Designing a Minibinder Against 5-Formyltetrahydrofolate Cyclo-Ligase

How does a small protein hold a surface that is greasy in the middle and acidic at its edges? The target is 5-formyltetrahydrofolate cyclo-ligase from Cyanophyceae, an enzyme of folate metabolism. Greasy side chains want greasy partners, acids want positive charge, and any polar group buried without a partner is a cost. Nothing here was measured: structures and outcomes alike are computed.

Target sequence: MLPAQHQQFSGQISQHLTQHPWWASAPQVFTYVSIQGEPDLEPLRAQYPEKIWGLPRRRGQALTWHRWQVGTPLTQGTLPEPLPDALVLTPQPGDLLLMPALAYDQRGYRLGYGAGYFDRLLAQPEWQAVYRVGIIFQEFLLPVLPREPWDQAVQAVCTEQGWWTITPPG
Starting binder, 82 residues: MEEDELEAELRRRRSEDGRYEIIDIYMRARRPDGETVVGVMRVIMDPRGRPRRELEFYPPNELRIQLRAVLLADELLREARR

On the target, L102, A103, L111, F140 and L142 form the greasy part, Y113 and W150 add aromatic rings, and E139 and E148 supply negative charge. In the starting model, the binder's helix 1 covers much of the greasy part, strand 4 runs beside Y113, and the loop before that strand meets W150. This is the first working design.

1. Problem: Take V37P, P51R and L63R together. Binder V37, in strand 3, has no steady contact with the target. P51, in a loop, rests on target W150. L63, on helix 1, touches G37, L102, Y113 and F140. Would this variant be a stronger or a weaker candidate for binding the target? Solution: Neither; the prediction makes it about equivalent, and the working design stays. R51 keeps W150 and gains a salt bridge with E148. R63 keeps G37, L102 and F140, and hydrogen-bonds to Y113 and to the backbone of A101 and L102. P37 still touches nothing steadily. Perhaps the new polar contacts only offset the greasy contact given up.

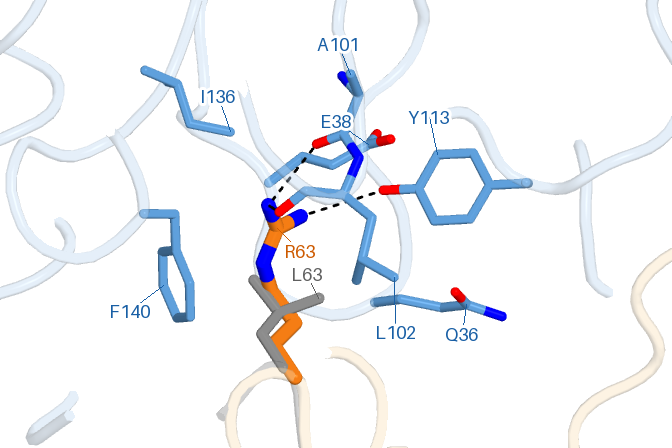
L63R beside target residues L102, Y113 and F140, with the old side chain gray, the new one orange and the target's residues blue. Throughout, dashed lines are the polar contacts of just the one model drawn; only those that persist from model to model count as bonds in the text.

2. Problem: Binder L67, in the middle of helix 1, touches target L102, A103, F140 and L142. Hypothetically, would L67Y make this binder worse at binding the target or better? Solution: Worse, by prediction, and the working design is kept. Y67 still meets F140 and L142 but loses L102 and A103. A likely reason is that tyrosine is bulkier and carries a polar hydroxyl, which suits a greasy surface less well than leucine does.

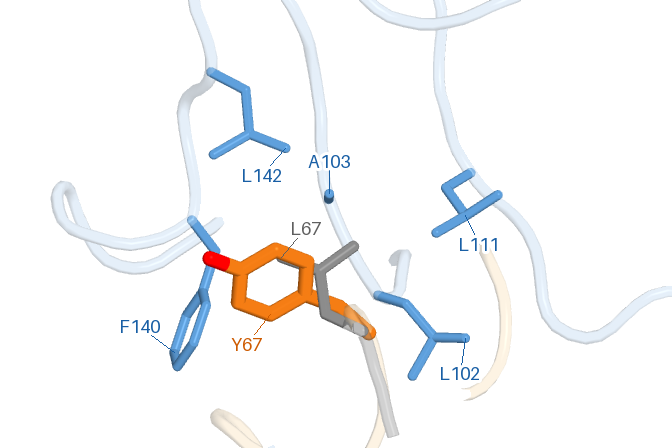
L67Y beside target residues L102, A103, L111, F140 and L142.

3. Problem: Now combine E54P, R64Q and R81K. Binder E54, in strand 4, lies at the edge of contact with target G114. R64, on helix 1, forms a salt bridge with E139 and lies against F140. R81, late in the same helix, only grazes E148. Does this variant reduce binding to the target? Solution: Yes, the predicted loss is large, and the working design stays. The model finds no placement it can trust, so new contacts cannot be read. Glutamine has no charge to offer E139, which may contribute, but the three mutations cannot be told apart.

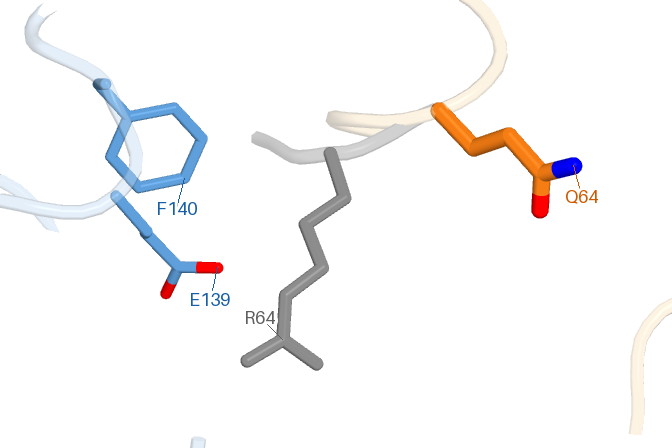
R64Q near target residues E139 and F140, with the variant laid onto the earlier design's pose.

4. Problem: Binder L6 sits in strand 1, with no steady contact to the target. Say whether L6M hurts or helps the binder's binding to the target. Solution: Neither, according to the prediction, so the working design is unchanged. M6 also touches nothing steadily, though L71 on helix 1 now reaches target L111. One greasy side chain replaces another away from the interface, so a small effect is plausible.

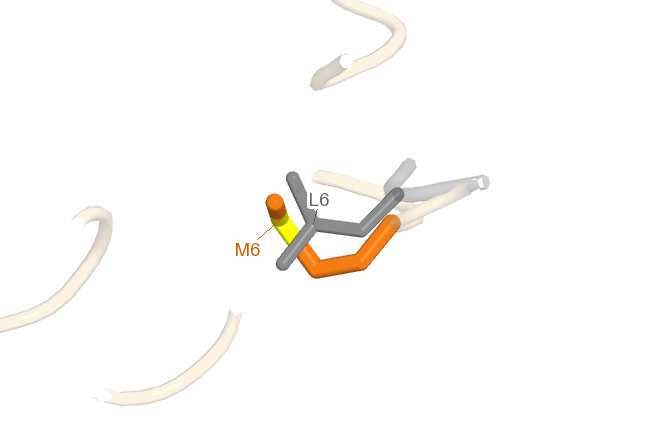
L6M in strand 1, with no target residue close enough to be drawn.

5. Problem: Consider D4E, L55I and Q66L. Binder D4, in a loop, has no steady target contact. L55, in strand 4, touches Y113 and G114, and Q66, on helix 1, touches L102. Label this variant as gain, loss, or neutral with respect to binding. Solution: Neutral, as predicted, and the working design stays. I55 keeps G114 but not Y113, L66 still meets L102, and E4 remains out of contact. D4E preserves charge and L55I preserves greasiness, which may be why little changes.

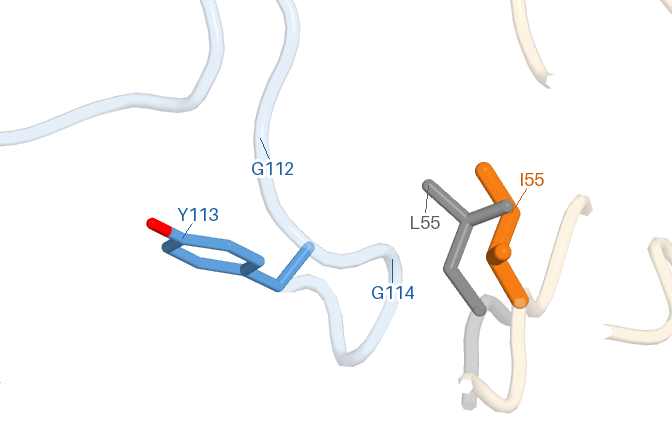
L55I beside target residues G112, Y113 and G114.

6. Problem: R50N, P51E and N61D all fall in loops. Binder R50 and P51 both rest on target W150, while N61 only brushes Q36. Does this variant reduce the binder's affinity for the target? Solution: Yes, it is predicted to reduce it greatly, and the working design is kept. No reliable placement remains to show new contacts. Two of the mutations add negative charge and a third removes a positive one, which probably suits an acidic target poorly. How much each contributes is unknown.

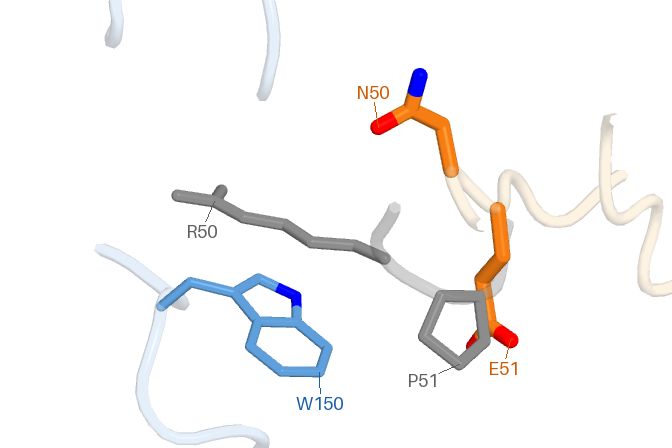
R50N and P51E near target residue W150.

7. Problem: Binder R81 returns, this time alone, still only grazing target E148 from helix 1. Would the R81L variant be a stronger or a weaker candidate for binding the target? Solution: Neither; it is predicted to be equivalent, and the working design stays. L81 has no steady contact. The arginine's hold on E148 was slight in this model, so there was probably little to lose.

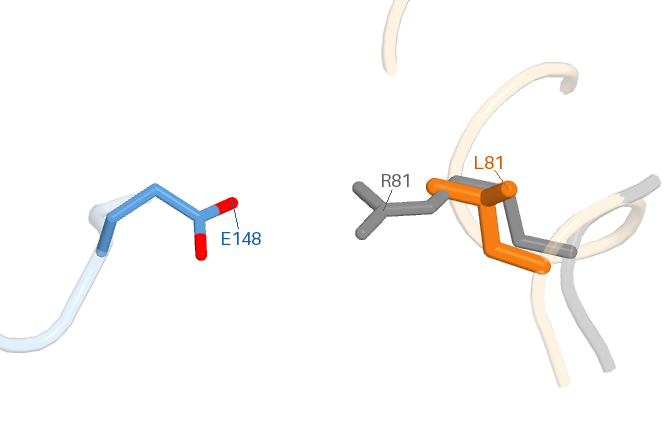
R81L near target residue E148.

8. Problem: V37P and L63R come back, now joined by L67I. V37 has no steady target contact, L63 touches G37, L102, Y113 and F140, and L67 touches L102, A103, F140 and L142. Hypothetically, would this variant be worse at binding the target or better? Solution: Better, by prediction, and it becomes the working design. R63 hydrogen-bonds to the backbone of Q36 and L102 while still lying against L102 and F140. I67 exchanges L142 for L111, and P37 stays out of contact. L71 gains L111, while D74 loses P146. Arginine's long chain may serve polar and greasy neighbors at once, but no single mutation can claim the gain.

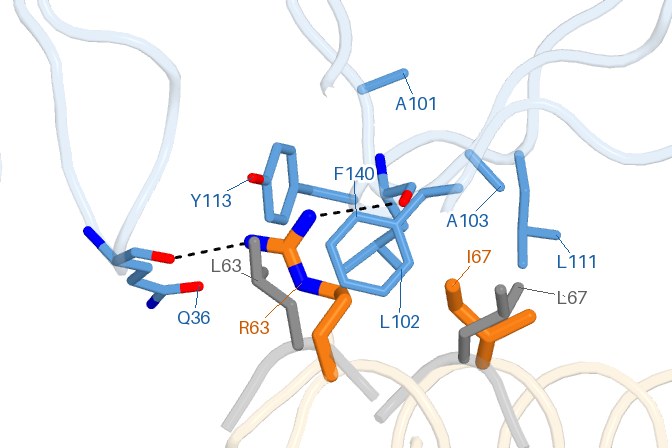
L63R and L67I beside target residues Q36, L102, A103, L111 and F140.

9. Problem: Next come R50M, R53L, R63I and V70M. Binder R50 rests on target W150. R53, in strand 4, touches G114 and shares a backbone-to-backbone hydrogen bond with A115. R63 has the contacts just described, and V70, on helix 1, touches L111. Does this variant reduce binding to the target? Solution: Yes, severely, in the prediction, and the working design stays. The model gives no dependable placement. Three positive charges vanish in front of an acidic target, a likely but unisolated cause.

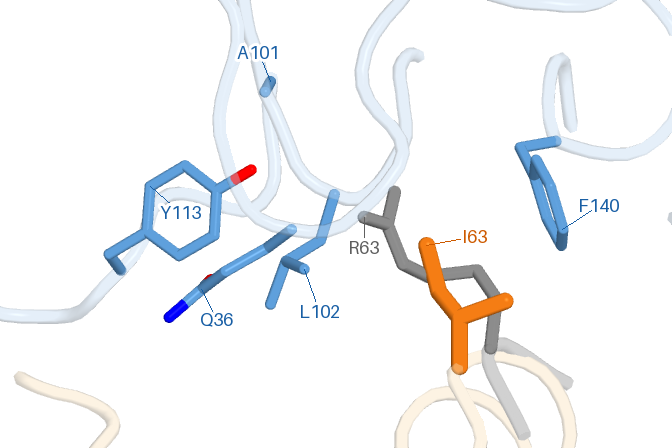
R63I near target residues Q36, A101, L102, Y113 and F140.

10. Problem: Try L55V, F57L, P60G and D74N. In strand 4, binder L55 touches target Y113 and F57 touches L102. P60, in a loop, has no steady contact, and D74, on helix 1, just reaches L111. Say whether this variant hurts or helps the binder's binding to the target. Solution: It helps, the prediction says, and becomes the working design. V55 keeps Y113 and gains a backbone-to-backbone hydrogen bond with G114. L57 meets both L102 and Y113, G60 touches nothing steadily, and N74 is little changed. Elsewhere, R81 forms a salt bridge with E148, E54 meets A115 and V70 meets L102, though R63 loses its bond to the L102 backbone. Smaller greasy side chains may fit this strand better, but the four mutations are not separated.

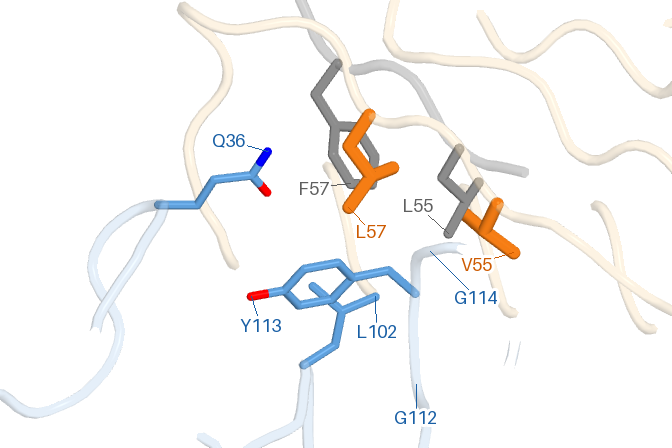
L55V and F57L beside target residues Q36, L102, G112, Y113 and G114.

11. Problem: Combine R52K, V55T and L71F. Binder R52, in strand 4, brushes target Q61. V55 has Y113 and its backbone bond to G114, and L71, on helix 1, touches L111 and P146. Label this variant as gain, loss, or neutral with respect to binding. Solution: Loss, and a large one by prediction, so the working design stays. T55 keeps Y113 without the backbone bond, F71 adds L145 to its contacts, and K52 has none. I67 loses A103 and V70 loses L102, although P51 gains W150 and R63 regains the L102 backbone. The larger ring at 71 may disturb its helix neighbors, but the cause is not isolated.

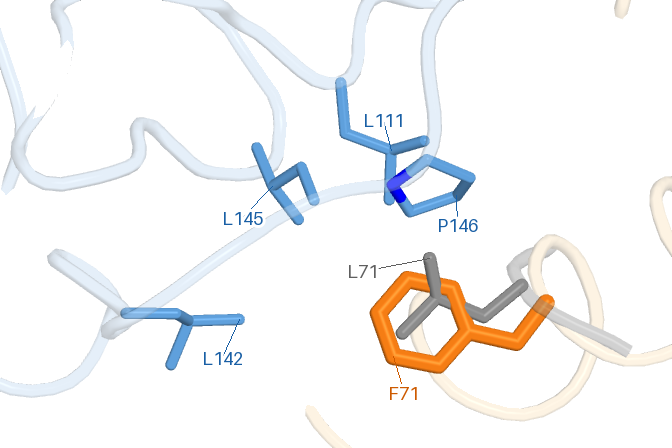
L71F beside target residues L111, L142, L145 and P146.

12. Problem: Now V55F, Q66A, I67L and L72R. Binder V55 is as before, Q66 only grazes target L102, I67 touches L102, A103, L111 and F140, and L72, on helix 1, has no steady contact. Does this variant reduce the binder's affinity for the target? Solution: Yes, by a wide margin in the prediction, and the working design is kept. F55 holds Y113 but loses the backbone bond to G114. L67 touches L102, F140 and L142, A66 still grazes L102, and R72 touches nothing steadily. L57 also loses L102. The bulk of F55 may strain the strand, though the mutations remain entangled.

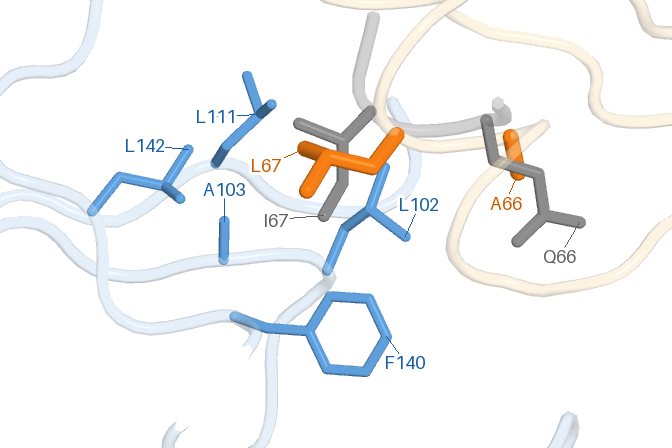
Q66A and I67L beside target residues L102, A103, L111, F140 and L142.

13. Problem: In the current model, binder P51 has no steady target contact, while its loop neighbor R50 rests on W150. Would the P51R variant be a stronger or a weaker candidate for binding the target? Solution: Weaker, it is predicted, and the working design stays. R51 makes no steady contact, R50 loses W150, and binder R52 now lies close to target R120. Like charges repel, so extra positive charge here may be unwelcome.

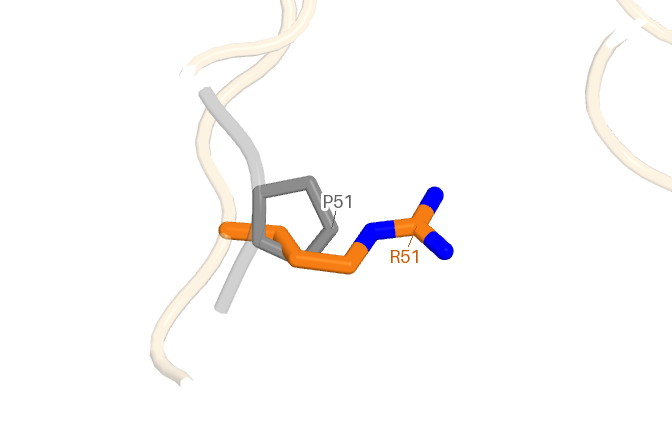
P51R in the binder's loop, with no target residue close enough to be drawn.

14. Problem: Binder I67 touches target L102, A103, L111 and F140. Hypothetically, would I67L, made alone, leave this binder worse at binding the target or better? Solution: Better, by prediction, and it becomes the working design. L67 keeps L102, A103 and F140, and exchanges L111 for L142. P51 regains W150 and N74 reaches P146, while L57 loses L102. Leucine and isoleucine are equally greasy, so the difference is probably one of shape.

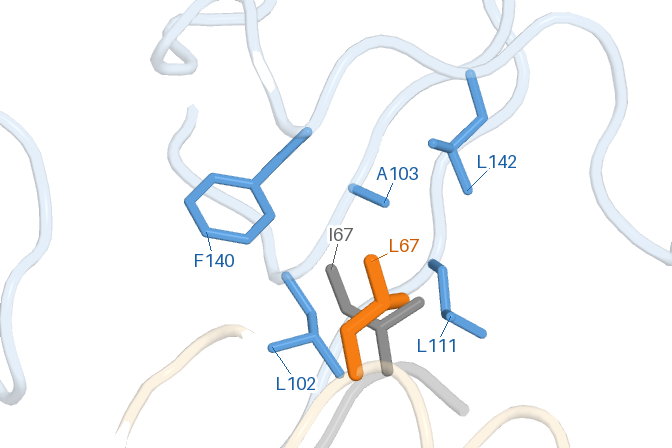
I67L beside target residues L102, A103, L111, F140 and L142.

15. Problem: Change four contact positions with R50Y, L57K, R64Y and L67M. Binder R50 rests on target W150, L57 on Y113, and R64 on F140 with a salt bridge to E139. L67 covers L102, A103, F140 and L142. Does this variant reduce binding to the target? Solution: Yes, the predicted drop is large, and the working design stays. Y50 merely grazes Q61, and Y64 merely grazes F140. K57 hydrogen-bonds to Q36 and Y113, while M67 touches A103, L111 and L142. P51 loses W150, E54 loses A115 and V55 loses its backbone bond. Tyrosine cannot replace arginine's charge beside E139, one probable factor among several.

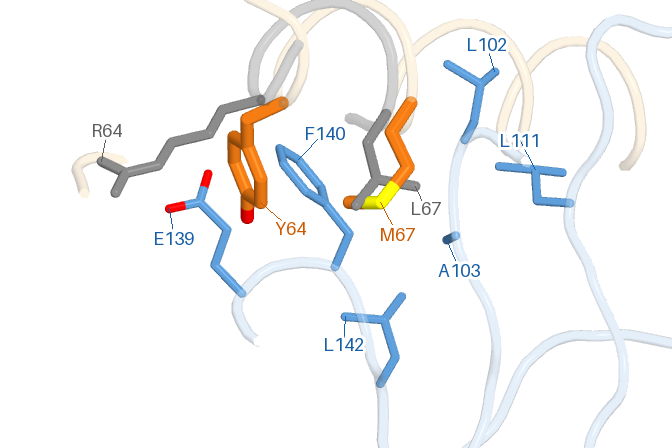
R64Y and L67M beside target residues L102, A103, E139, F140 and L142.

16. Problem: Binder L71, on helix 1, touches target L111 and P146. Say whether L71F, on its own, hurts or helps the binder's binding to the target. Solution: It hurts, in the prediction, and the working design is kept. F71 touches L111, L142 and L145 but loses P146. L67 loses A103 and L142, and N74 loses P146, while R64 gains contact with E139. The larger ring probably takes room that L67 was using.

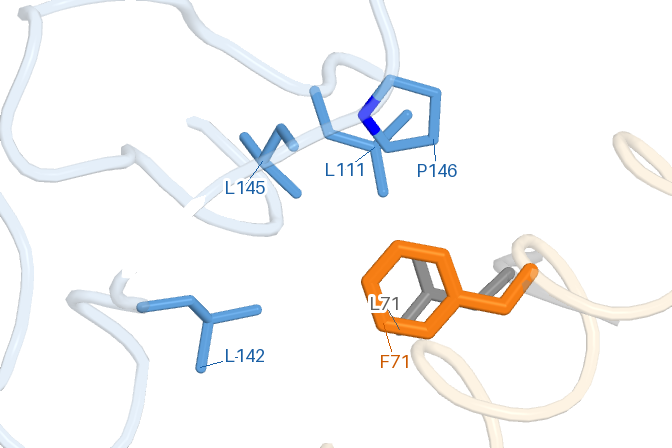
L71F beside target residues L111, L142, L145 and P146.

The best design overall is therefore the one reached with I67L, predicted to be far better than the start. It differs from the start by V37P, L55V, F57L, P60G, L63R and D74N, with position 67 back to leucine.

Final binder: MEEDELEAELRRRRSEDGRYEIIDIYMRARRPDGETPVGVMRVIMDPRGRPRREVELYPGNERRIQLRAVLLANELLREARR

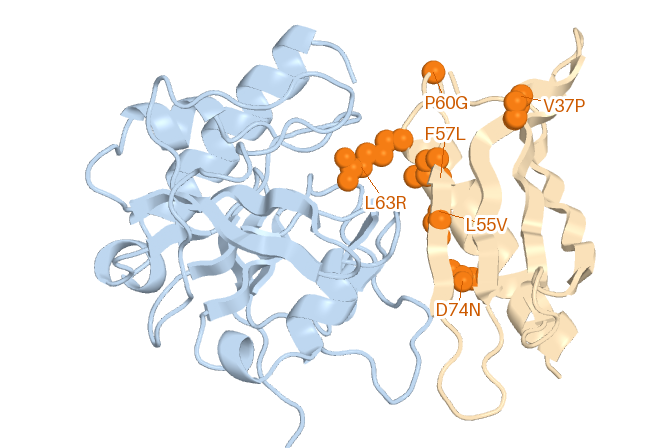
The whole final complex, with the target pale blue, the binder pale orange, and the side chains that differ from the start shown as orange spheres.

What, then, does this target want from a binder? The predictions favor a greasy helix face of medium-sized side chains. L67 is the clearest case: tyrosine is worse there, and isoleucine is worse in the later design. L71 is similar, since phenylalanine alone costs binding. V70 covers L102 and L111, though its one replacement was tested only in company. Around this core, the predictions favor arginine: R64 for E139, R53 and R81 for E148, R63 beside L102 and F140, and R50 on W150. That evidence is softer, because most losses there came in groups, and R81L alone was neutral while its contact was slight. In strand 4, V55 and L57 suit Y113, again on grouped evidence. P51 is best left alone in the later design, although arginine there was tolerated in an earlier combination. What the predictions advise against is large rings at 67 and 71, and, more tentatively, added acid in the loop near W150 or the loss of several arginines at once.